# Single-residue variants of a minibinder against very short patch repair endonuclease

The target was bacterial very short patch repair endonuclease.

Target sequence: MQSVRQKNTSAEFALRRELHARGLRYRIHVPVLTKPRRVADLAFSGLRVAVFVDGCFWHGCPQHATWPKQNAEFWRAKILANQQRDRDTDERLRAEGWKVVRVWAHEPAERAATKVATVVEKRREKLRA

Starting binder sequence: QDYREYYYDRAFELLKDIDSLDEAIKYVSKLAEEFGDIDPDFKEVKNALKSLKESGEDADFMVPQFVKNMLYDITEKLDEETLKKILDVLIELQ

Here is the predicted structure of the unmutated complex.
Amino acid sequence: MQSVRQKNTSAEFALRRELHARGLRYRIHVPVLTKPRRVADLAFSGLRVAVFVDGCFWHGCPQHATWPKQNAEFWRAKILANQQRDRDTDERLRAEGWKVVRVWAHEPAERAATKVATVVEKRREKLRA
Amino acid sequence: QDYREYYYDRAFELLKDIDSLDEAIKYVSKLAEEFGDIDPDFKEVKNALKSLKESGEDADFMVPQFVKNMLYDITEKLDEETLKKILDVLIELQ
């Protein structure tokens, strides 16, 4: 049994590796909005596809939301504010013609990569037409 | 105006690889010490992070997104003079 154990492996890194294996070329940590400044985790800038990998805690994942018991009200307020910022980001990006893909950090990388690839391929077809 | 994008980018480059609660507490504690009178949120965040660490909960997984959100917050609300000083402090802590 071969298991790759990486000390600091993240859902973002796993997604990047899967996308690379499929021949999809992306940039990382891309400033997709400038006023206000917003940074996508991955982007296909020429196709205007922005990808965000949402951490389970910070974005309130229904399956894995483990709310800290200490200072619970404080952390809940921060999570809600982050969710509001996510909605604002998505709205602004869509208004500028971007496709926004959000995947949960807990999603298997193959499934997340398929979701991204589907959007990218649809976008490529639209721009060629 | 344009300075918010600049200081976000500079601070993000310094902090993007932080992935432990101890590292987050280190940076936030210094920011609270230096800028807590300007923005009380630094002290509140510091206290919340320390309480989380003292609780024994494993919260390292939340740190990368916390950093990104903190930088959004401070660059949207603080003036250029303060952001410049914050950047200087972050550089010194490297």

All complex structures and effects on binding described here were computed, not measured.

## 1. A48M

Binder Ala48, in helix 3, lay against target Asn71, Phe74 and Trp75 in the starting design, the first reference. The A48M mutant was predicted to bind about as well as the reference and was not kept. Methionine reached target Phe57, Pro68 and Trp75, but the binder shifted and its Leu49, Ser51 and Leu52 lost interactions. Gains and losses may have cancelled.

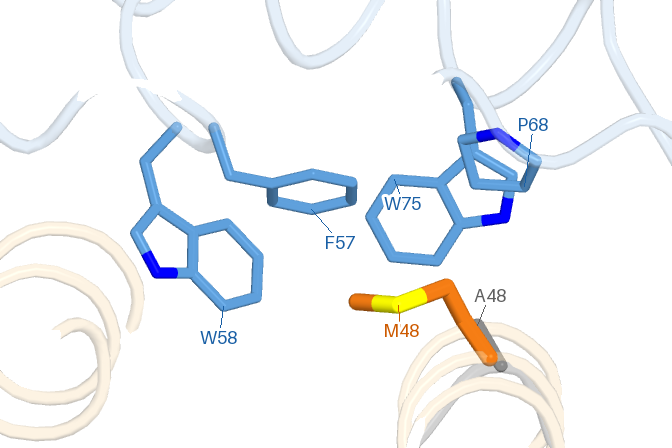
A48M beside target Phe57, Trp58, Pro68 and Trp75, with the old side chain gray, the new one orange and target residues blue. Here and below, any dashes link polar atoms that lie close in one sampled model; only those that persist from model to model count as bonds in the text.

## 2. E5N

Binder Glu5, in helix 1, rested against target Arg37. The predicted outcome of E5N was a gain in binding, and this candidate became the reference. Asparagine touched the same arginine, so the contacts did not explain the improvement.

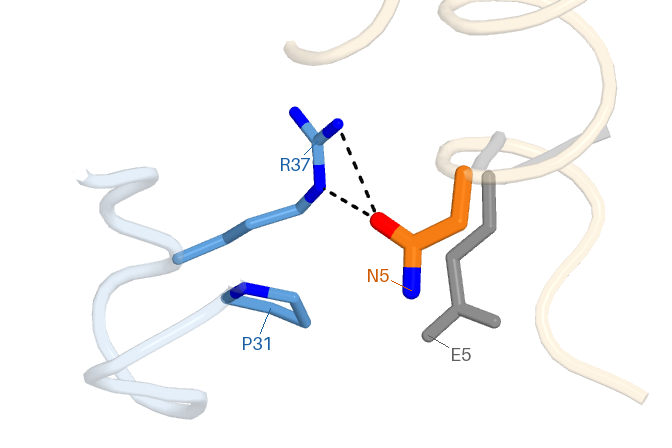
E5N with target Pro31 and Arg37.

## 3. K68N

Binder Lys68, in helix 4, formed a salt bridge with target Asp41. Carrying K68N, the binder was predicted to be weaker than the reference, so lysine stayed. Asparagine made no stable contact with the target, probably because it lacked both the reach and the positive charge to pair with the carboxylate.

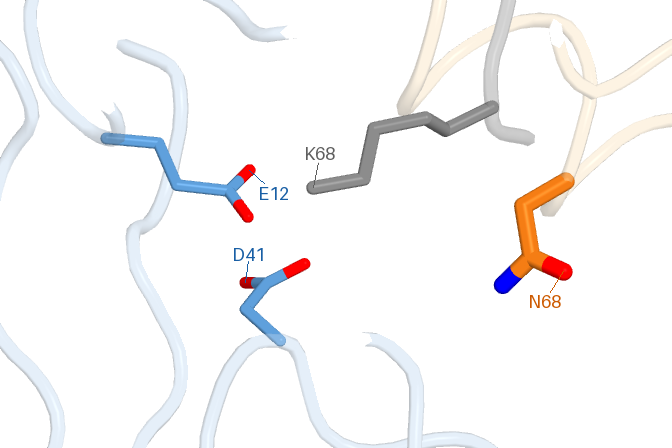
K68N with target Glu12 and Asp41.

## 4. N5S

N5S shortened binder Asn5, which lay against target Arg37. The candidate was assessed as a probably worse binder and set aside. Serine preserved the contact and even added a hydrogen bond to that arginine, leaving the decline unexplained. An extra hydrogen bond did not guarantee a better prediction.

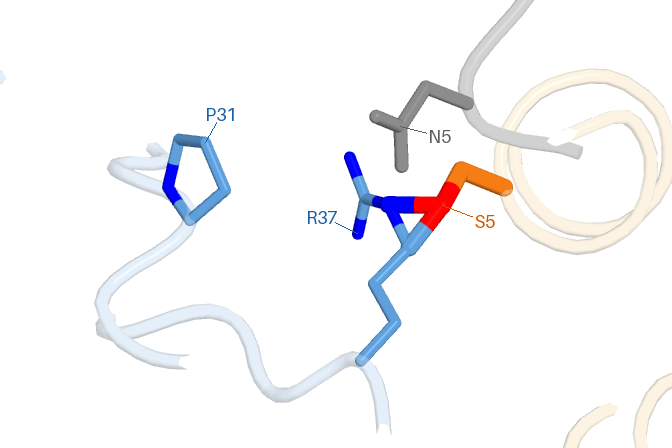
N5S near target Pro31 and Arg37.

## 5. Y8Q

Y8Q was examined in helix 1, where binder Tyr8 only grazed target Arg37 in the reference. Predicted binding was diminished, and the change was dropped. The complex could not be modelled with confidence, so no new contacts could be assigned. The aromatic ring may have mattered more than its marginal contact suggested.

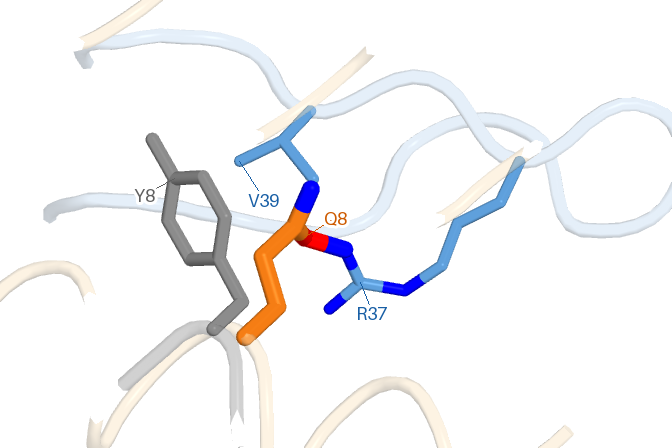
Y8Q with target Arg37 and Val39.

## 6. Y8F

Y8F removed only the hydroxyl from binder Tyr8, the residue brushing target Arg37. The mutant was expected to bind far more avidly than the reference and replaced it. Phenylalanine settled against target Arg37 and Val39. Binder Phe12 also reached target Val39, and binder Glu57 engaged target Pro68 and the Lys69 backbone, while binder Met62 left target Phe57 and Trp75. Together with Y8Q, this suggested that a nonpolar ring best suited the valine and the arginine's aliphatic stem.

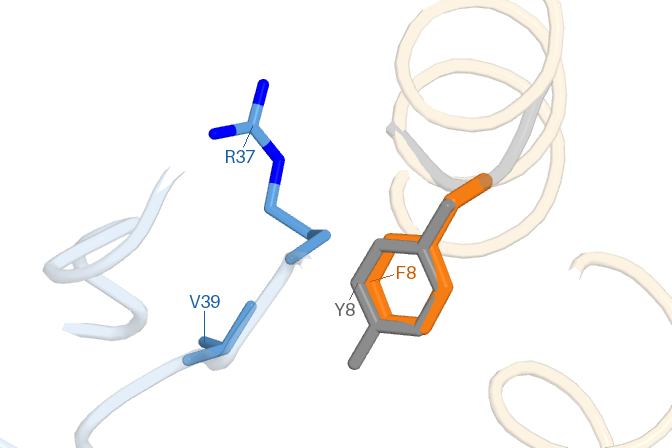
Y8F with target Arg37 and Val39.

## 7. Q65K

Binder Gln65, in helix 4, contacted target Trp58 and hydrogen-bonded to target Asn82. The computed outcome of Q65K was a loss of binding, and glutamine was retained. Lysine still touched target Trp58, but exchanged the Asn82 bond for a salt bridge to target Asp41 and a hydrogen bond to the Val53 backbone. Binder Glu57 also lost its contacts. The new charge pair apparently did not repay these losses.

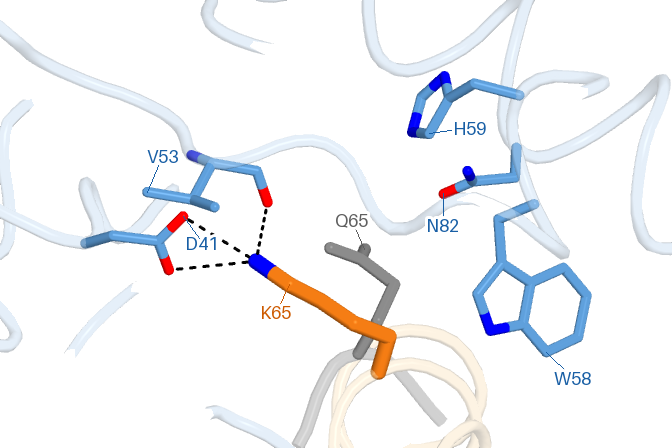
Q65K among target Asp41, Val53, Trp58 and Asn82.

## 8. F61W

Binder Phe61, in helix 4, sat against the target's aromatic Phe57, Trp58 and Trp75. With F61W, the binder was modelled as weaker than the reference, which stood. Tryptophan touched target Cys56 and Phe57 in a shifted pose, and binder helix 3 lost contacts with target Asn71 and Trp75. The larger ring probably could not fit without displacing the binder.

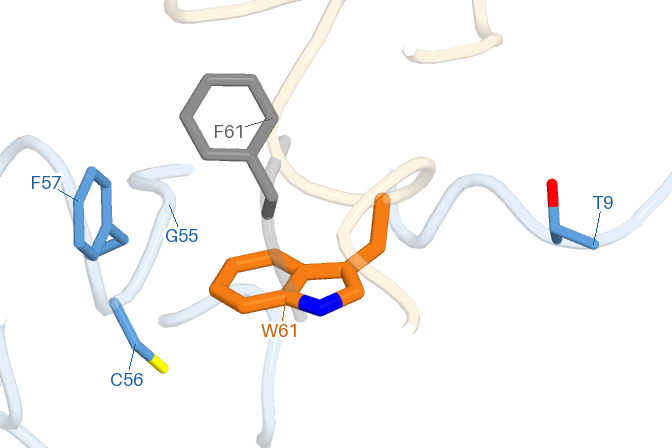
F61W beside target Thr9, Gly55, Cys56 and Phe57.

## 9. F12Y

F12Y added a hydroxyl to binder Phe12, which met target His29 and Val39 from helix 1. The prediction marked this candidate as a probably worse binder, and it was discarded. Tyrosine kept both partners, but binder Leu52 and Glu57 lost contacts elsewhere. A cost of partly burying the hydroxyl was plausible, although the local contacts offered no explanation.

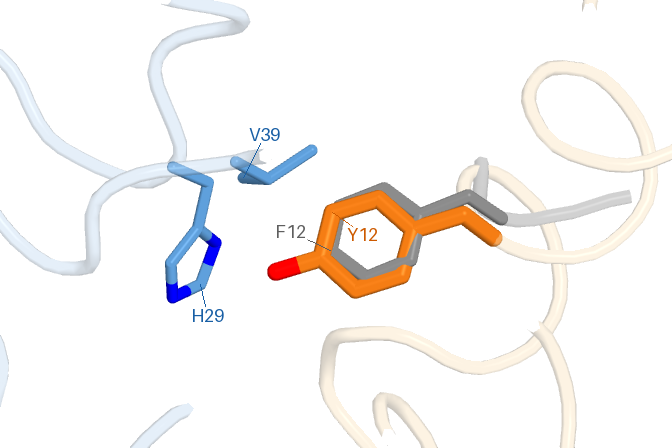
F12Y with target His29 and Val39.

## 10. Y72M

Y72M was examined in helix 4, where binder Tyr72 lay against target Arg38 and Arg85 and hydrogen-bonded to the Val39 backbone. Predicted binding was greatly diminished, so tyrosine stayed. Methionine only skimmed target Val39 and Arg85, the binder moved, and the salt bridge from binder Asp9 to target Arg37 was lost. Tyrosine probably served twice here, offering the arginines a flat ring and the backbone a hydroxyl.

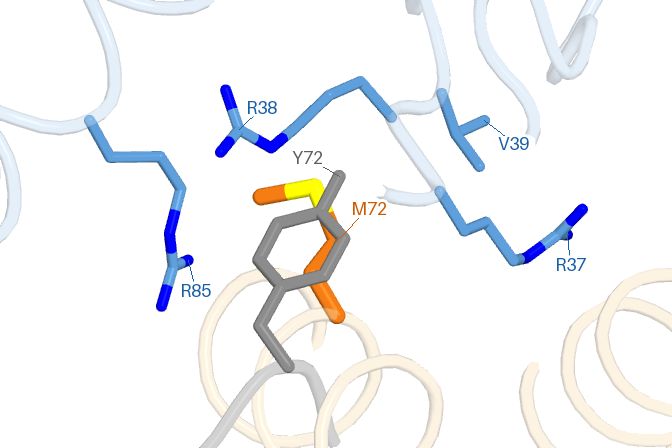
Y72M among target Arg37, Arg38, Val39 and Arg85.

## 11. K68I

In the reference, binder Lys68 paired with target Asp41 and hydrogen-bonded to the backbone of target Val39. The K68I mutant was expected to bind far less avidly and was rejected. No reliable placement of the binder emerged. As with K68N, the likely cause was removal of a long, cationic side chain, and isoleucine offered no polar group at all.

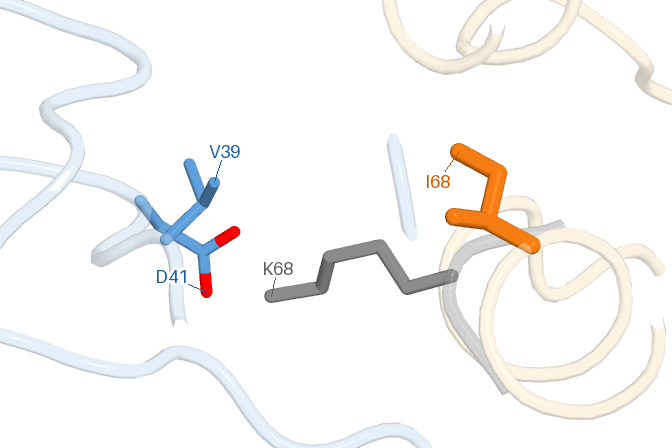
K68I with target Val39 and Asp41.

## 12. V45S

Binder Val45, in helix 3, leaned on target Phe74. The modelled outcome of V45S was a gain in binding, making this candidate the reference. Serine made only glancing contact with target Phe74 and Lys78, but the pose shifted. Binder Met62 regained target Phe57 and Trp75, and binder Asn5 settled against target Thr34, while binder Glu57 and Phe61 lost contacts. The smaller residue may have helped indirectly, by letting the binder reseat.

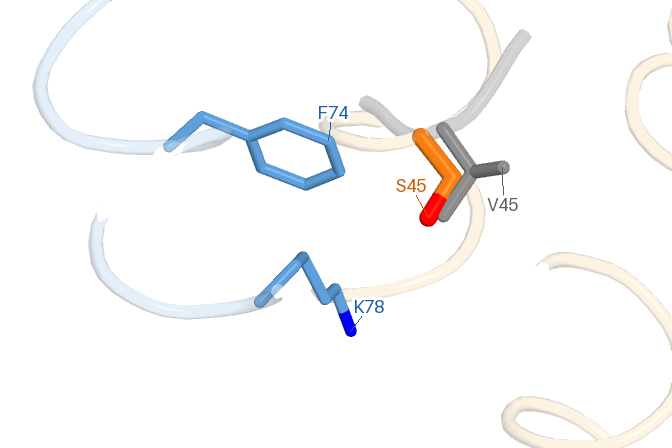
V45S near target Phe74 and Lys78.

## 13. F61I

Binder Phe61 now touched only target Phe57. Carrying F61I, the binder was predicted to be no different from the reference, which was kept. Isoleucine contacted target Phe57 and Trp75, and its backbone hydrogen-bonded to target Trp58, but binder Leu52 and Met62 gave up contacts with this aromatic patch. Hydrophobic packing seemed to have been redistributed without net benefit.

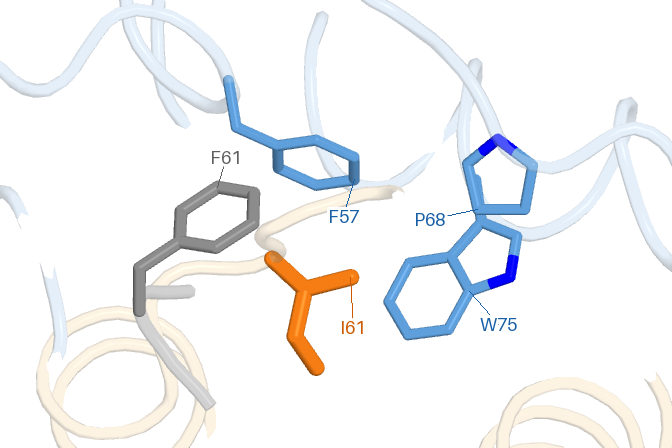
F61I beside target Phe57, Pro68 and Trp75.

## 14. Q65F

Q65F put a ring in place of binder Gln65, the partner of target Trp58 and Asn82. The candidate was computed to be a far worse binder and was not adopted. Phenylalanine touched target Asp54, Gly55, Trp58 and His59 but could not hydrogen-bond to Asn82. Both replacements at this position lost that bond, suggesting that it was worth more than their added contacts.

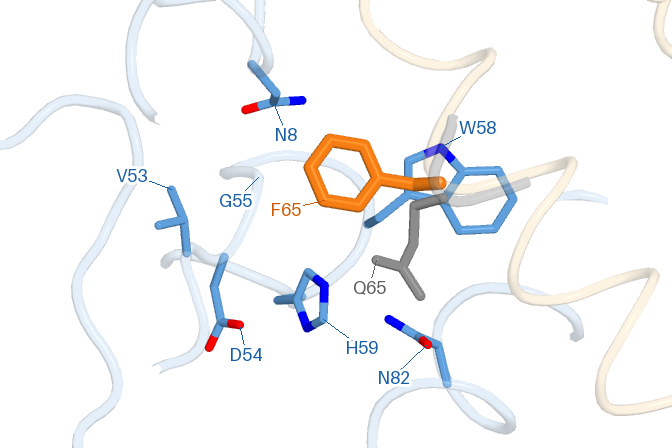
Q65F among target Asp54, Gly55, Trp58, His59 and Asn82.

## 15. D41E

D41E was examined at the binder's own Asp41, in helix 3, which formed a salt bridge with target Lys78. Predicted binding was essentially unaffected, and aspartate remained. Glutamate made the same bridge, so charge probably mattered more than side-chain length.

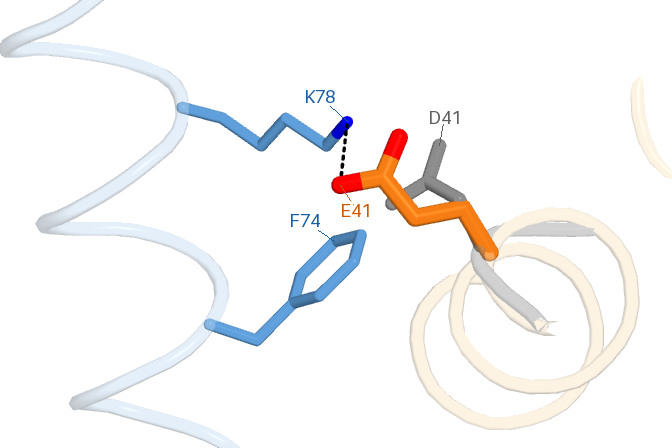
Binder D41E with target Phe74 and Lys78.

## 16. F66I

Binder Phe66, in helix 4, nestled among target Trp58, Phe74 and Trp75. The F66I mutant was predicted to bind less avidly than the reference and was not retained. Isoleucine reached both tryptophans but not target Phe74, and binder Met62 lost its packing against target Trp58. The smaller, branched side chain probably could not span the aromatic cluster.

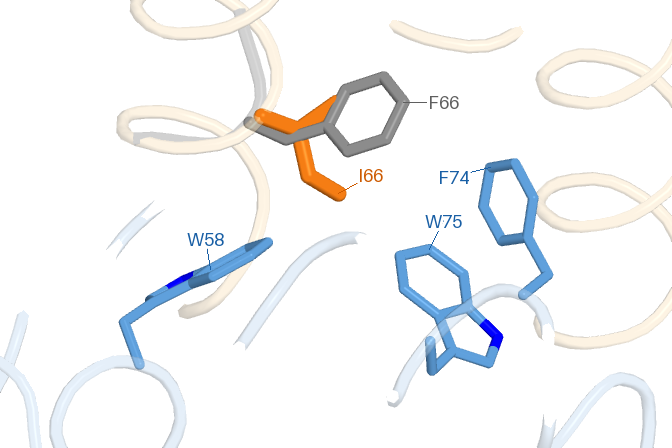
F66I among target Trp58, Phe74 and Trp75.

## Final design and interface preferences

The best design was candidate 12, which carried E5N, Y8F and V45S. It was predicted to bind far better than the starting design, with a confidently modelled interface.

Final binder sequence: QDYRNYYFDRAFELLKDIDSLDEAIKYVSKLAEEFGDIDPDFKESKNALKSLKESGEDADFMVPQFVKNMLYDITEKLDEETLKKILDVLIELQ

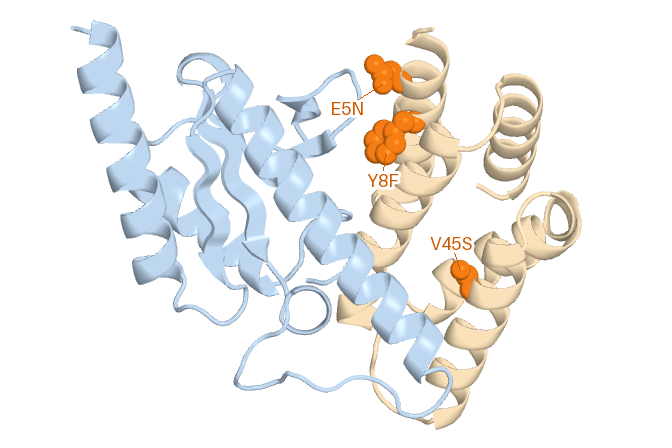
The final complex, with the target pale blue, the binder pale orange and side chains that differ from the start as orange spheres.

The predictions favored specific polar anchors on binder helix 4: glutamine at 65 for target Asn82, lysine at 68 for target Asp41, and tyrosine at 72 for target Arg38, Arg85 and the Val39 backbone. The largest predicted losses came from nonpolar replacements at these positions.

The target's aromatic patch of Phe57, Trp58, Phe74 and Trp75 was covered by binder Ala48, Leu49, Leu52, Phe61, Met62 and Phe66. Here the models preferred phenylalanine to isoleucine at binder position 66, tolerated isoleucine but not bulky tryptophan at 61, and favored serine over valine at nearby 45. On helix 1, they favored asparagine at 5 and phenylalanine at 8 and 12, where ring hydroxyls near target Val39 were best avoided.

Acidic binder residues complemented the target's basic ones: Asp9 paired with target Arg37, Asp41 with target Lys78, Asp73 with target Lys78 and Arg85, and Glu76 with target Arg38. Of these, only position 41 was varied, and either acid served. Overall, the predictions favored closely fitted hydrophobic side chains and disfavored trading an established polar anchor for additional contacts.